The target is a phage tail protein.

Target sequence: MPVDVSNLIQGPGTLYRGAFGTAEPSDTQVNATPAPSGWTDVGGTQDGVTMTISQTYSELEVDQVVDIPGRRLTKREATIKTNLAEATLENLATSLNNATATSTGAGFAAWSPPNDTSATQPSYTALIFDGIAPKGYRRRVFVRRTLSVEDVGMAYKKGDQTLLPVTFAAHYVSASVPPFRIVDATA

Starting binder sequence: SYSRRAAAALRELMRRAAAGEDPDRVLAELRRAVQRAGAGIPSVSAFERLIDRMIRMVEENPDLSDEARTNMVLLLDRQLELHEEAHQ

A model of the two together, with the target as the first chain:
Amino acid sequence: MPVDVSNLIQGPGTLYRGAFGTAEPSDTQVNATPAPSGWTDVGGTQDGVTMTISQTYSELEVDQVVDIPGRRLTKREATIKTNLAEATLENLATSLNNATATSTGAGFAAWSPPNDTSATQPSYTALIFDGIAPKGYRRRVFVRRTLSVEDVGMAYKKGDQTLLPVTFAAHYVSASVPPFRIVDATA
Amino acid sequence: SYSRRAAAALRELMRRAAAGEDPDRVLAELRRAVQRAGAGIPSVSAFERLIDRMIRMVEENPDLSDEARTNMVLLLDRQLELHEEAHQ
Repeated sequence: MPVDVSNLIQGPGTLYRGAFGTAEPSDTQVNATPAPSGWTDVGGTQDGVTMTISQTYSELEVDQVVDIPGRRLTKREATIKTNLAEATLENLATSLNNATATSTGAGFAAWSPPNDTSATQPSYTALIFDGIAPKGYRRRVFVRRTLSVEDVGMAYKKGDQTLLPVTFAAHYVSASVPPFRIVDATA
Repeated sequence: SYSRRAAAALRELMRRAAAGEDPDRVLAELRRAVQRAGAGIPSVSAFERLIDRMIRMVEENPDLSDEARTNMVLLLDRQLELHEEAHQ
């Protein structure tokens, strides 16, 4: 069972955002660009797009045996992390979990956070990441109900690009819809 | 009632989806039917019960493709979120 070099994967991908609940492309559309009516390409990213899936287990214990009798999964987390290189007001609003539209006028655009209360639910974001699968085909990752959970620092420095650092954490959707799905094209 | 009309609309739309009708049209009609019900049901808890029932109907329908089932549940969950926001 030797290494098959055609299964080695290298290269960046494209991240799309939509409102939670936006209809997803079907598996047979894995090679088609997501419909622009619902999915917006976030534009350039820096330092790649990283999906992290972590699982936490607790150990079972019983008085009658000294060996660990088993483990139970107690937590699963999935995140999509990147730096948004296009520091638009729209990307800023998304990174702050706000669906509020920018206002525009002659020679300007403006955005303000909404006047939320502690009872106000944040706006969840759906993500599609199109990356690379084995043999150079497309890997499409859906992360269906996310919130940006890291501080968004917009640094303006002489020697550096201004980036919007984001970490989108996946959340429960429903009993029949898992928080993420991965589809690899094979043709 | 608004609840009965929404449930009836869902049953018809699931049948049309299973028969292969354009999924975008089916989802657009579902969105409108659920929004109409939400406008007539100001109680957040009453609307939540309707949405939970409709999700169960979608999940239990063996004739739906996985994609149709997923997209209908996503739509229903979103409509509940919007209703809660509007009625706090």

Every structure here is a prediction, and every outcome is inferred from those structures rather than measured.

## Variant 1: positions 67 and 85

The first variant makes two substitutions in the binder's helix 4, Glu67→Asp and Glu85→Gln. Glu67 rests on target Ser26 and hydrogen-bonds to the backbone of target Asp27, near its negative charge, while Glu85 has no stable contact.

The pair is predicted to be helpful and becomes the baseline, the design that the next variant builds on and is compared with. Asp67 keeps the same contacts, and Gln85 grazes target Gln121 and Pro122. Neither can be credited alone.

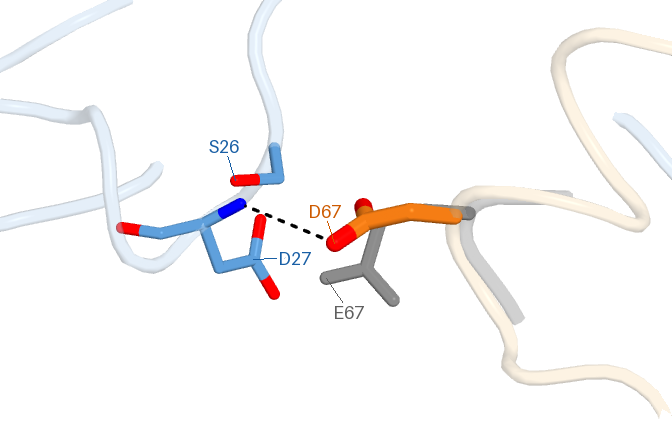
Glu67→Asp beside target Ser26 and Asp27, with the old side chain gray, the new one orange and target residues blue. In every panel, a dashed line is a polar contact in that particular model; a bond that most other predictions lack is treated as absent in the text.

## Variant 2: position 70

Thr70→Met replaces a helix 4 residue that sits against target Val177. It is predicted to be harmful and is dropped. The binder cannot be placed reliably, so the idea that methionine is too long here remains a guess.

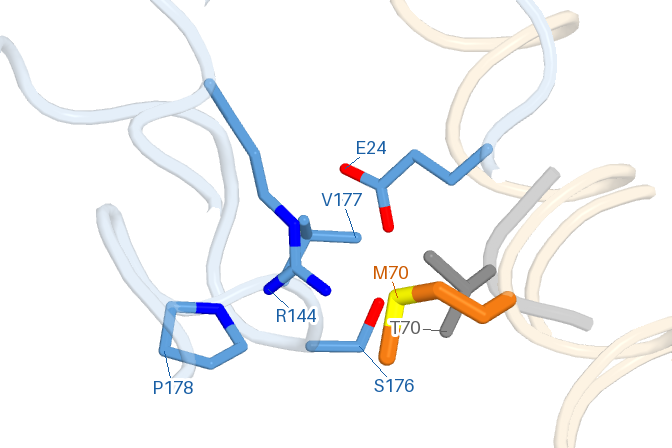
Thr70→Met with target Glu24, Arg144, Ser176, Val177 and Pro178.

## Variant 3: position 75

Leu75→Phe enlarges a helix 4 side chain that only brushes target Gly21. The change is predicted to be harmless but is not kept. Phenylalanine makes the same faint contact, suggesting a peripheral position.

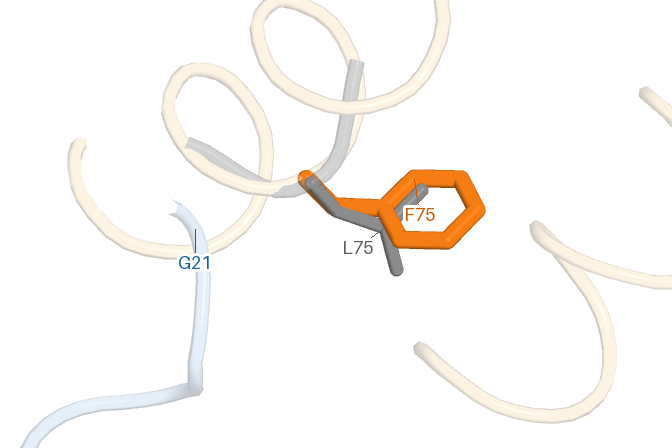
Leu75→Phe beside target Gly21.

## Variant 4: position 83

His83→Tyr alters a helix 4 position with no lasting target contact. The predicted effect is neutral, and the baseline stands. Tyrosine finds no partner on the target either, which probably explains this.

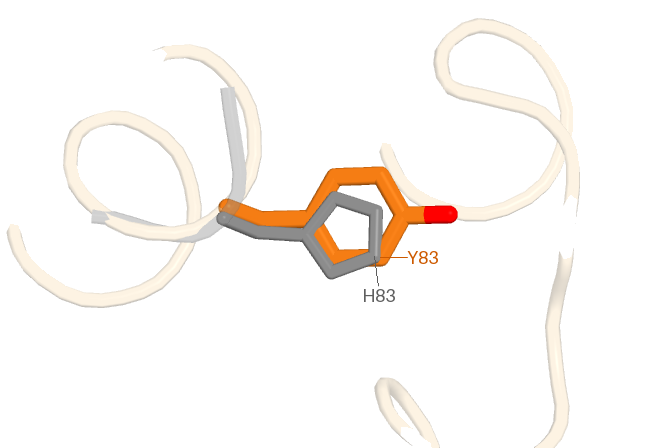
His83→Tyr, with no target residue near enough to draw.

## Variant 5: position 81

Glu81→Tyr replaces a helix 4 residue that forms a salt bridge with target Arg145. This is predicted to be harmless, with no gain, so Glu81 stays. Tyrosine lies against target Gln121, perhaps trading one modest interaction for another.

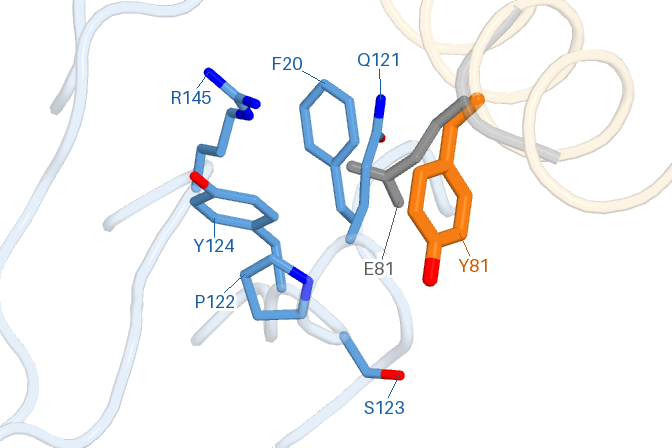
Glu81→Tyr with target Phe20, Gln121, Pro122, Ser123, Tyr124 and Arg145.

## Variant 6: position 67

Asp67→His changes the residue that touches target Ser26 and bonds to the backbone of target Asp27. It is predicted to be helpful and joins the baseline. Histidine gives up the hydrogen bond and rests on target Pro25 and Ser26. The likely benefit is relief of repulsion from Asp27, along with packing by the ring.

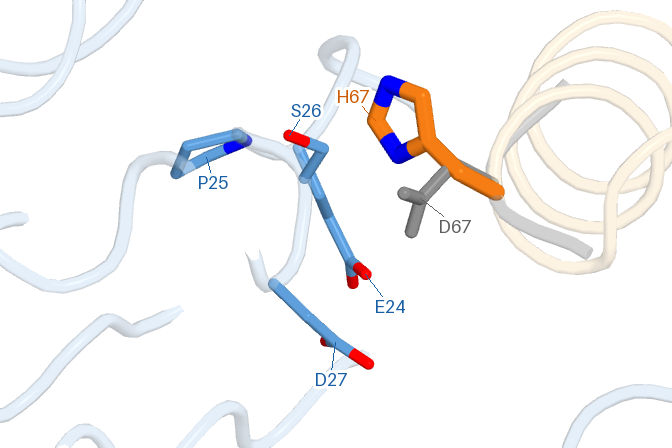
Asp67→His with target Glu24, Pro25, Ser26 and Asp27.

## Variant 7: position 78

Arg78→Val shortens a helix 4 side chain lying across target Phe20 and Gly21. Predicted to be harmful, it is set aside. Valine touches the same residues, and binder Glu81 gains contact with Phe20, so the contacts do not explain the loss. Valine's poorer fit to helices may contribute.

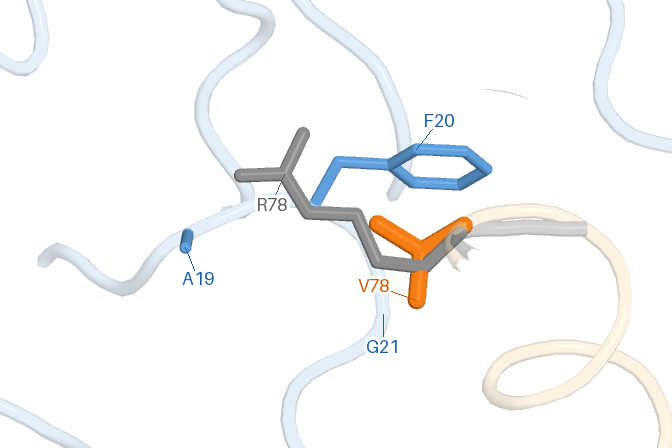
Arg78→Val with target Ala19, Phe20 and Gly21.

## Variant 8: position 71

Asn71→Arg replaces a helix 4 residue that contacts target Ala23 and hydrogen-bonds to the backbone of target Glu24. The substitution is predicted to be very harmful, and Asn71 stays. No dependable bound arrangement emerges. Plausibly, a short amide reaches this loop's backbone where a long, charged side chain cannot fit.

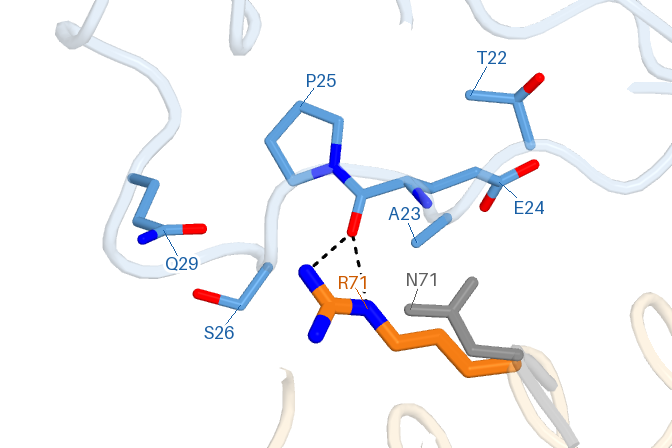
Asn71→Arg with target Thr22, Ala23, Glu24, Pro25, Ser26 and Gln29.

## Variant 9: positions 77 and 81

Asp77→Pro and Glu81→Ile remove two acids from helix 4. Asp77 touches target Phe20, and Glu81 pairs with target Arg145.

Together they are predicted to be helpful, and both carry forward. Pro77 sits against Phe20, which Ile81 just reaches. Binder Glu59 gains a hydrogen bond to target Ser174, while binder His67 and Arg78 lose contact with target Pro25 and Phe20, respectively. Nonpolar neighbors may suit the aromatic ring well enough to offset proline's usual strain on a helix, but the two contributions cannot be separated.

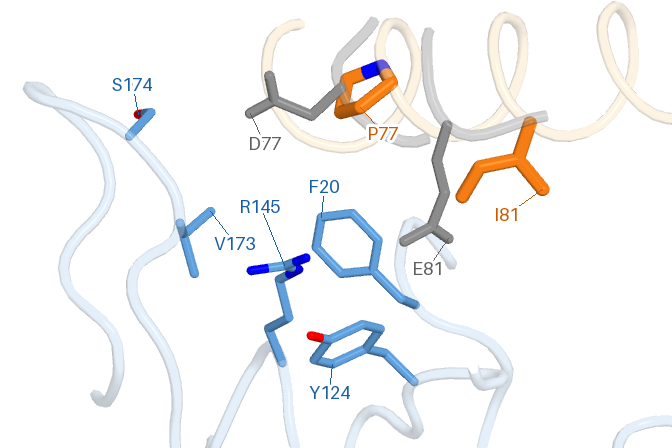
Asp77→Pro and Glu81→Ile with target Phe20, Tyr124, Arg145, Val173 and Ser174.

## Variant 10: position 34

Val34→Leu changes a helix 2 residue with no persistent target contact. It is predicted to be harmless and leaves the baseline as it is. Leucine also stays off the interface, and the fold presumably accommodates its extra carbon.

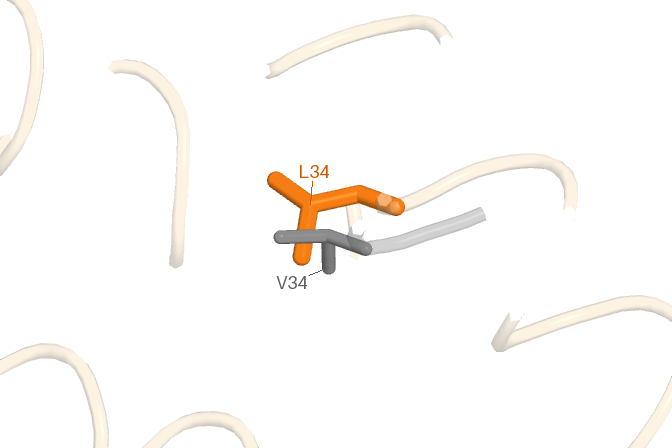
Val34→Leu, with no target residue within drawing range.

## Variant 11: positions 66 and 74

Asp66→Glu accompanies Leu74→Gln in helix 4. Asp66 forms a salt bridge with target Arg181, and Leu74 nestles against target Phe20, Gly21 and Glu24.

The combination is predicted to be strongly harmful and is discarded. Glu66 preserves the bridge. Gln74 touches target Phe20, Arg144 and Val177 and hydrogen-bonds to Glu24, while binder Glu59 loses its bond to the backbone of target Ser176. Putting a polar amide in leucine's place is the likelier cause, though it is not isolated.

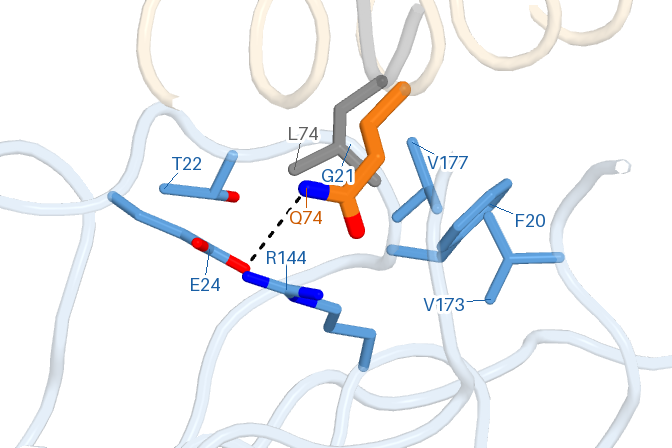
Leu74→Gln with target Phe20, Gly21, Thr22, Glu24, Arg144, Val173 and Val177.

## Variant 12: position 77

Pro77→His exchanges a residue resting on target Phe20. The exchange is predicted to be helpful and is adopted. Histidine keeps that contact, and binder Arg69 now meets target Ser176. An aromatic ring may suit Phe20 better, and removing proline restores a backbone NH that could steady the helix.

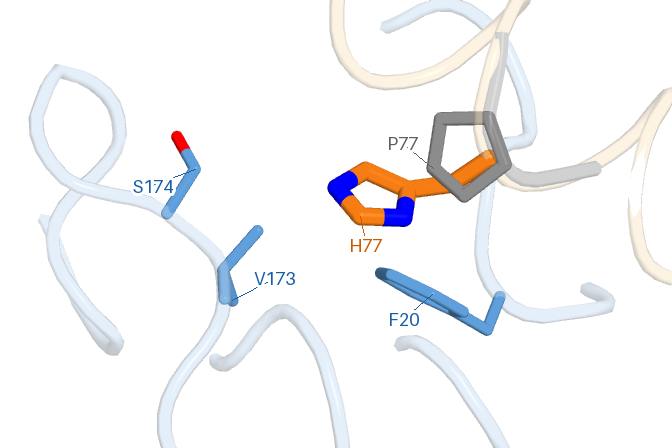
Pro77→His with target Phe20, Val173 and Ser174.

## Variant 13: position 81

Ile81→Glu restores the starting residue where isoleucine now lies against target Phe20. This is predicted to be harmful, so Ile81 remains. Glutamate only skims target Phe20 and Tyr124, without its earlier salt bridge, and binder Glu59 loses bonds to the backbone of target Ala175 and Ser176. In this setting, nonpolar packing seems worth more than an unpaired charge.

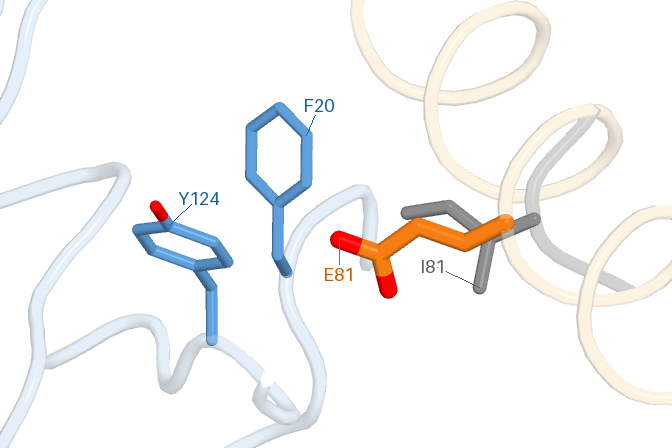
Ile81→Glu with target Phe20 and Tyr124.

## Variant 14: positions 66 and 74

Asp66→Trp is paired with Leu74→Asn. In this baseline Asp66 has no consistent contact, and Leu74 touches target Gly21 and Glu24. The variant is predicted to be severely harmful, and neither change is kept. With the binder's placement uncertain, the cause could be tryptophan's bulk, the loss of leucine's nonpolar surface, or both.

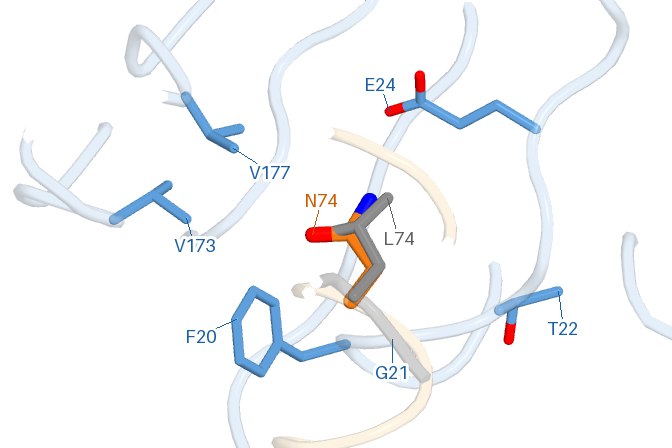
Leu74→Asn with target Phe20, Gly21, Thr22, Glu24, Val173 and Val177.

## Variant 15: positions 74 and 75

Leu74→Val and Leu75→Phe alter neighbors: the first contacts target Gly21 and Glu24, and the second grazes Gly21.

The pair is predicted to be very harmful, so both leucines stay. Val74 touches target Phe20 and Gly21 but not Glu24, and Phe75 remains marginal. Despite some new contacts elsewhere, binder Glu59 loses its bonds to the target backbone. Because Leu75→Phe alone is harmless on an earlier baseline, valine's shorter reach is the probable cause.

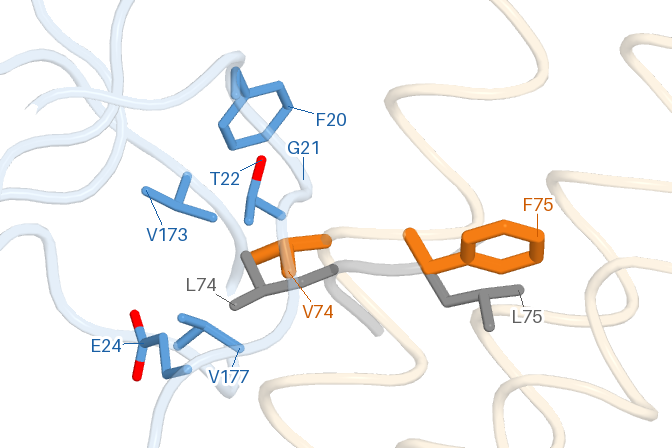
Leu74→Val and Leu75→Phe with target Phe20, Gly21, Thr22, Glu24, Val173 and Val177.

## Variant 16: position 59

Glu59→Asp shortens a helix 3 residue that hydrogen-bonds to target Ser174 and Ser176 and to the backbone of Ala175 and Ser176, while resting on Ser176.

It is predicted to be helpful and enters the baseline. Aspartate keeps all these interactions and adds packing against Ala175, and binder His77 gains a bond to the backbone of target Val173. The shorter acid may let this loop sit closer.

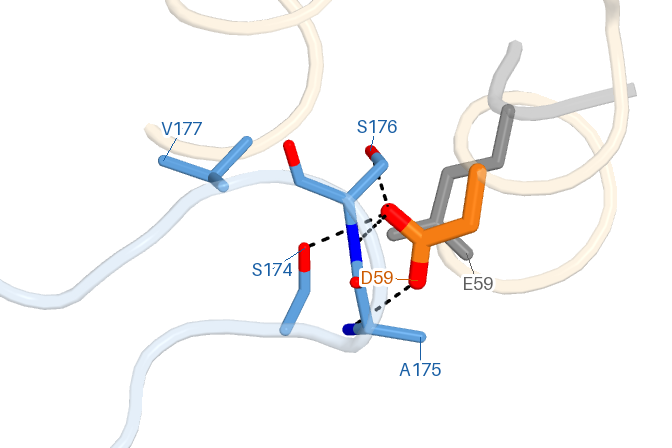
Glu59→Asp with target Ser174, Ala175, Ser176 and Val177.

## Variant 17: positions 77 and 81

His77→Gly and Ile81→Glu replace two residues that contact target Phe20, with His77 also bonding to the backbone of target Val173.

These substitutions are predicted to be harmful and are dropped. Gly77 scarcely reaches Phe20, and Glu81 bonds to the backbone of target Tyr124. Binder Leu74 loses Phe20, although binder Arg78 gains it and binder Gln88 meets target Thr120. Poorer coverage of Phe20 is a likely reason. Since Ile81→Glu is unfavorable alone, glycine's share is unclear.

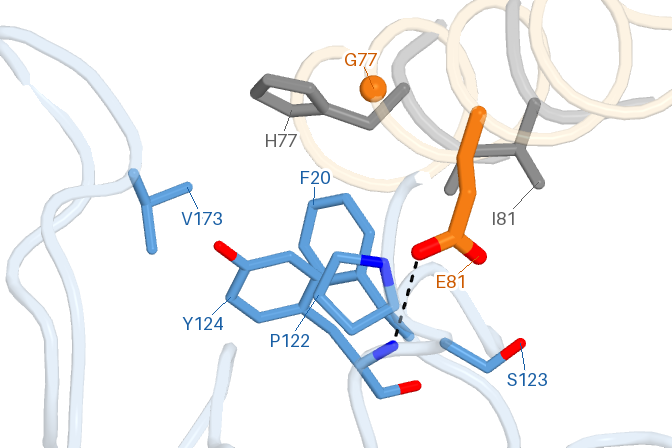
His77→Gly and Ile81→Glu with target Phe20, Pro122, Ser123, Tyr124 and Val173.

## What the predictions favor

The best design is variant 16, which carries Glu59→Asp, Glu67→His, Asp77→His, Glu81→Ile and Glu85→Gln. It is predicted to be far better than the start, with a confidently modelled interface.

Final binder sequence: SYSRRAAAALRELMRRAAAGEDPDRVLAELRRAVQRAGAGIPSVSAFERLIDRMIRMVDENPDLSDHARTNMVLLLHRQLILHEQAHQ

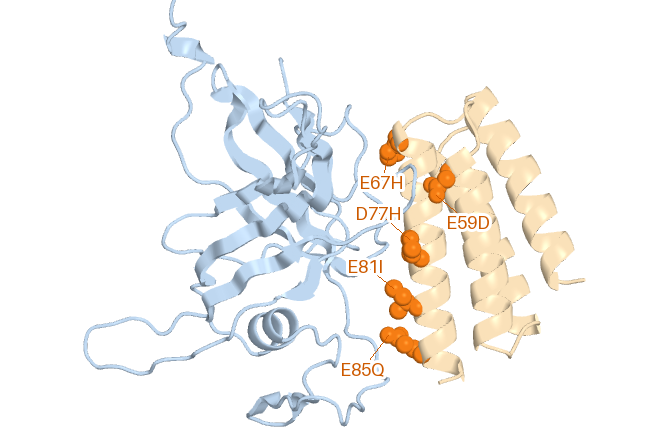
The final complex, with the target pale blue, the binder pale orange and side chains that differ from the start as orange spheres.

The predictions favor a binder that lays helix 4 across two target loops, Phe20 to Ser26 and Val173 to Val177. Around target Phe20 and Gly21, they prefer substantial packing side chains: binder Leu74, His77, Arg78 and Ile81. Short polar groups suit the loop backbones, with binder Asn71 bonding to target Glu24 and binder Asp59 holding target Ser174 to Ser176. Near target Asp27, histidine at binder position 67 is preferred to an acid.

Binder Thr70 and Val73 cover target Val177, and binder Asp66 pairs with target Arg181, though of these only position 70 is varied alone. Positions 34, 75 and 83 tolerate the changes tried. The predictions argue against longer side chains at 70 and 71, polar or shorter ones at 74, valine at 78, and a return to glutamate at 81.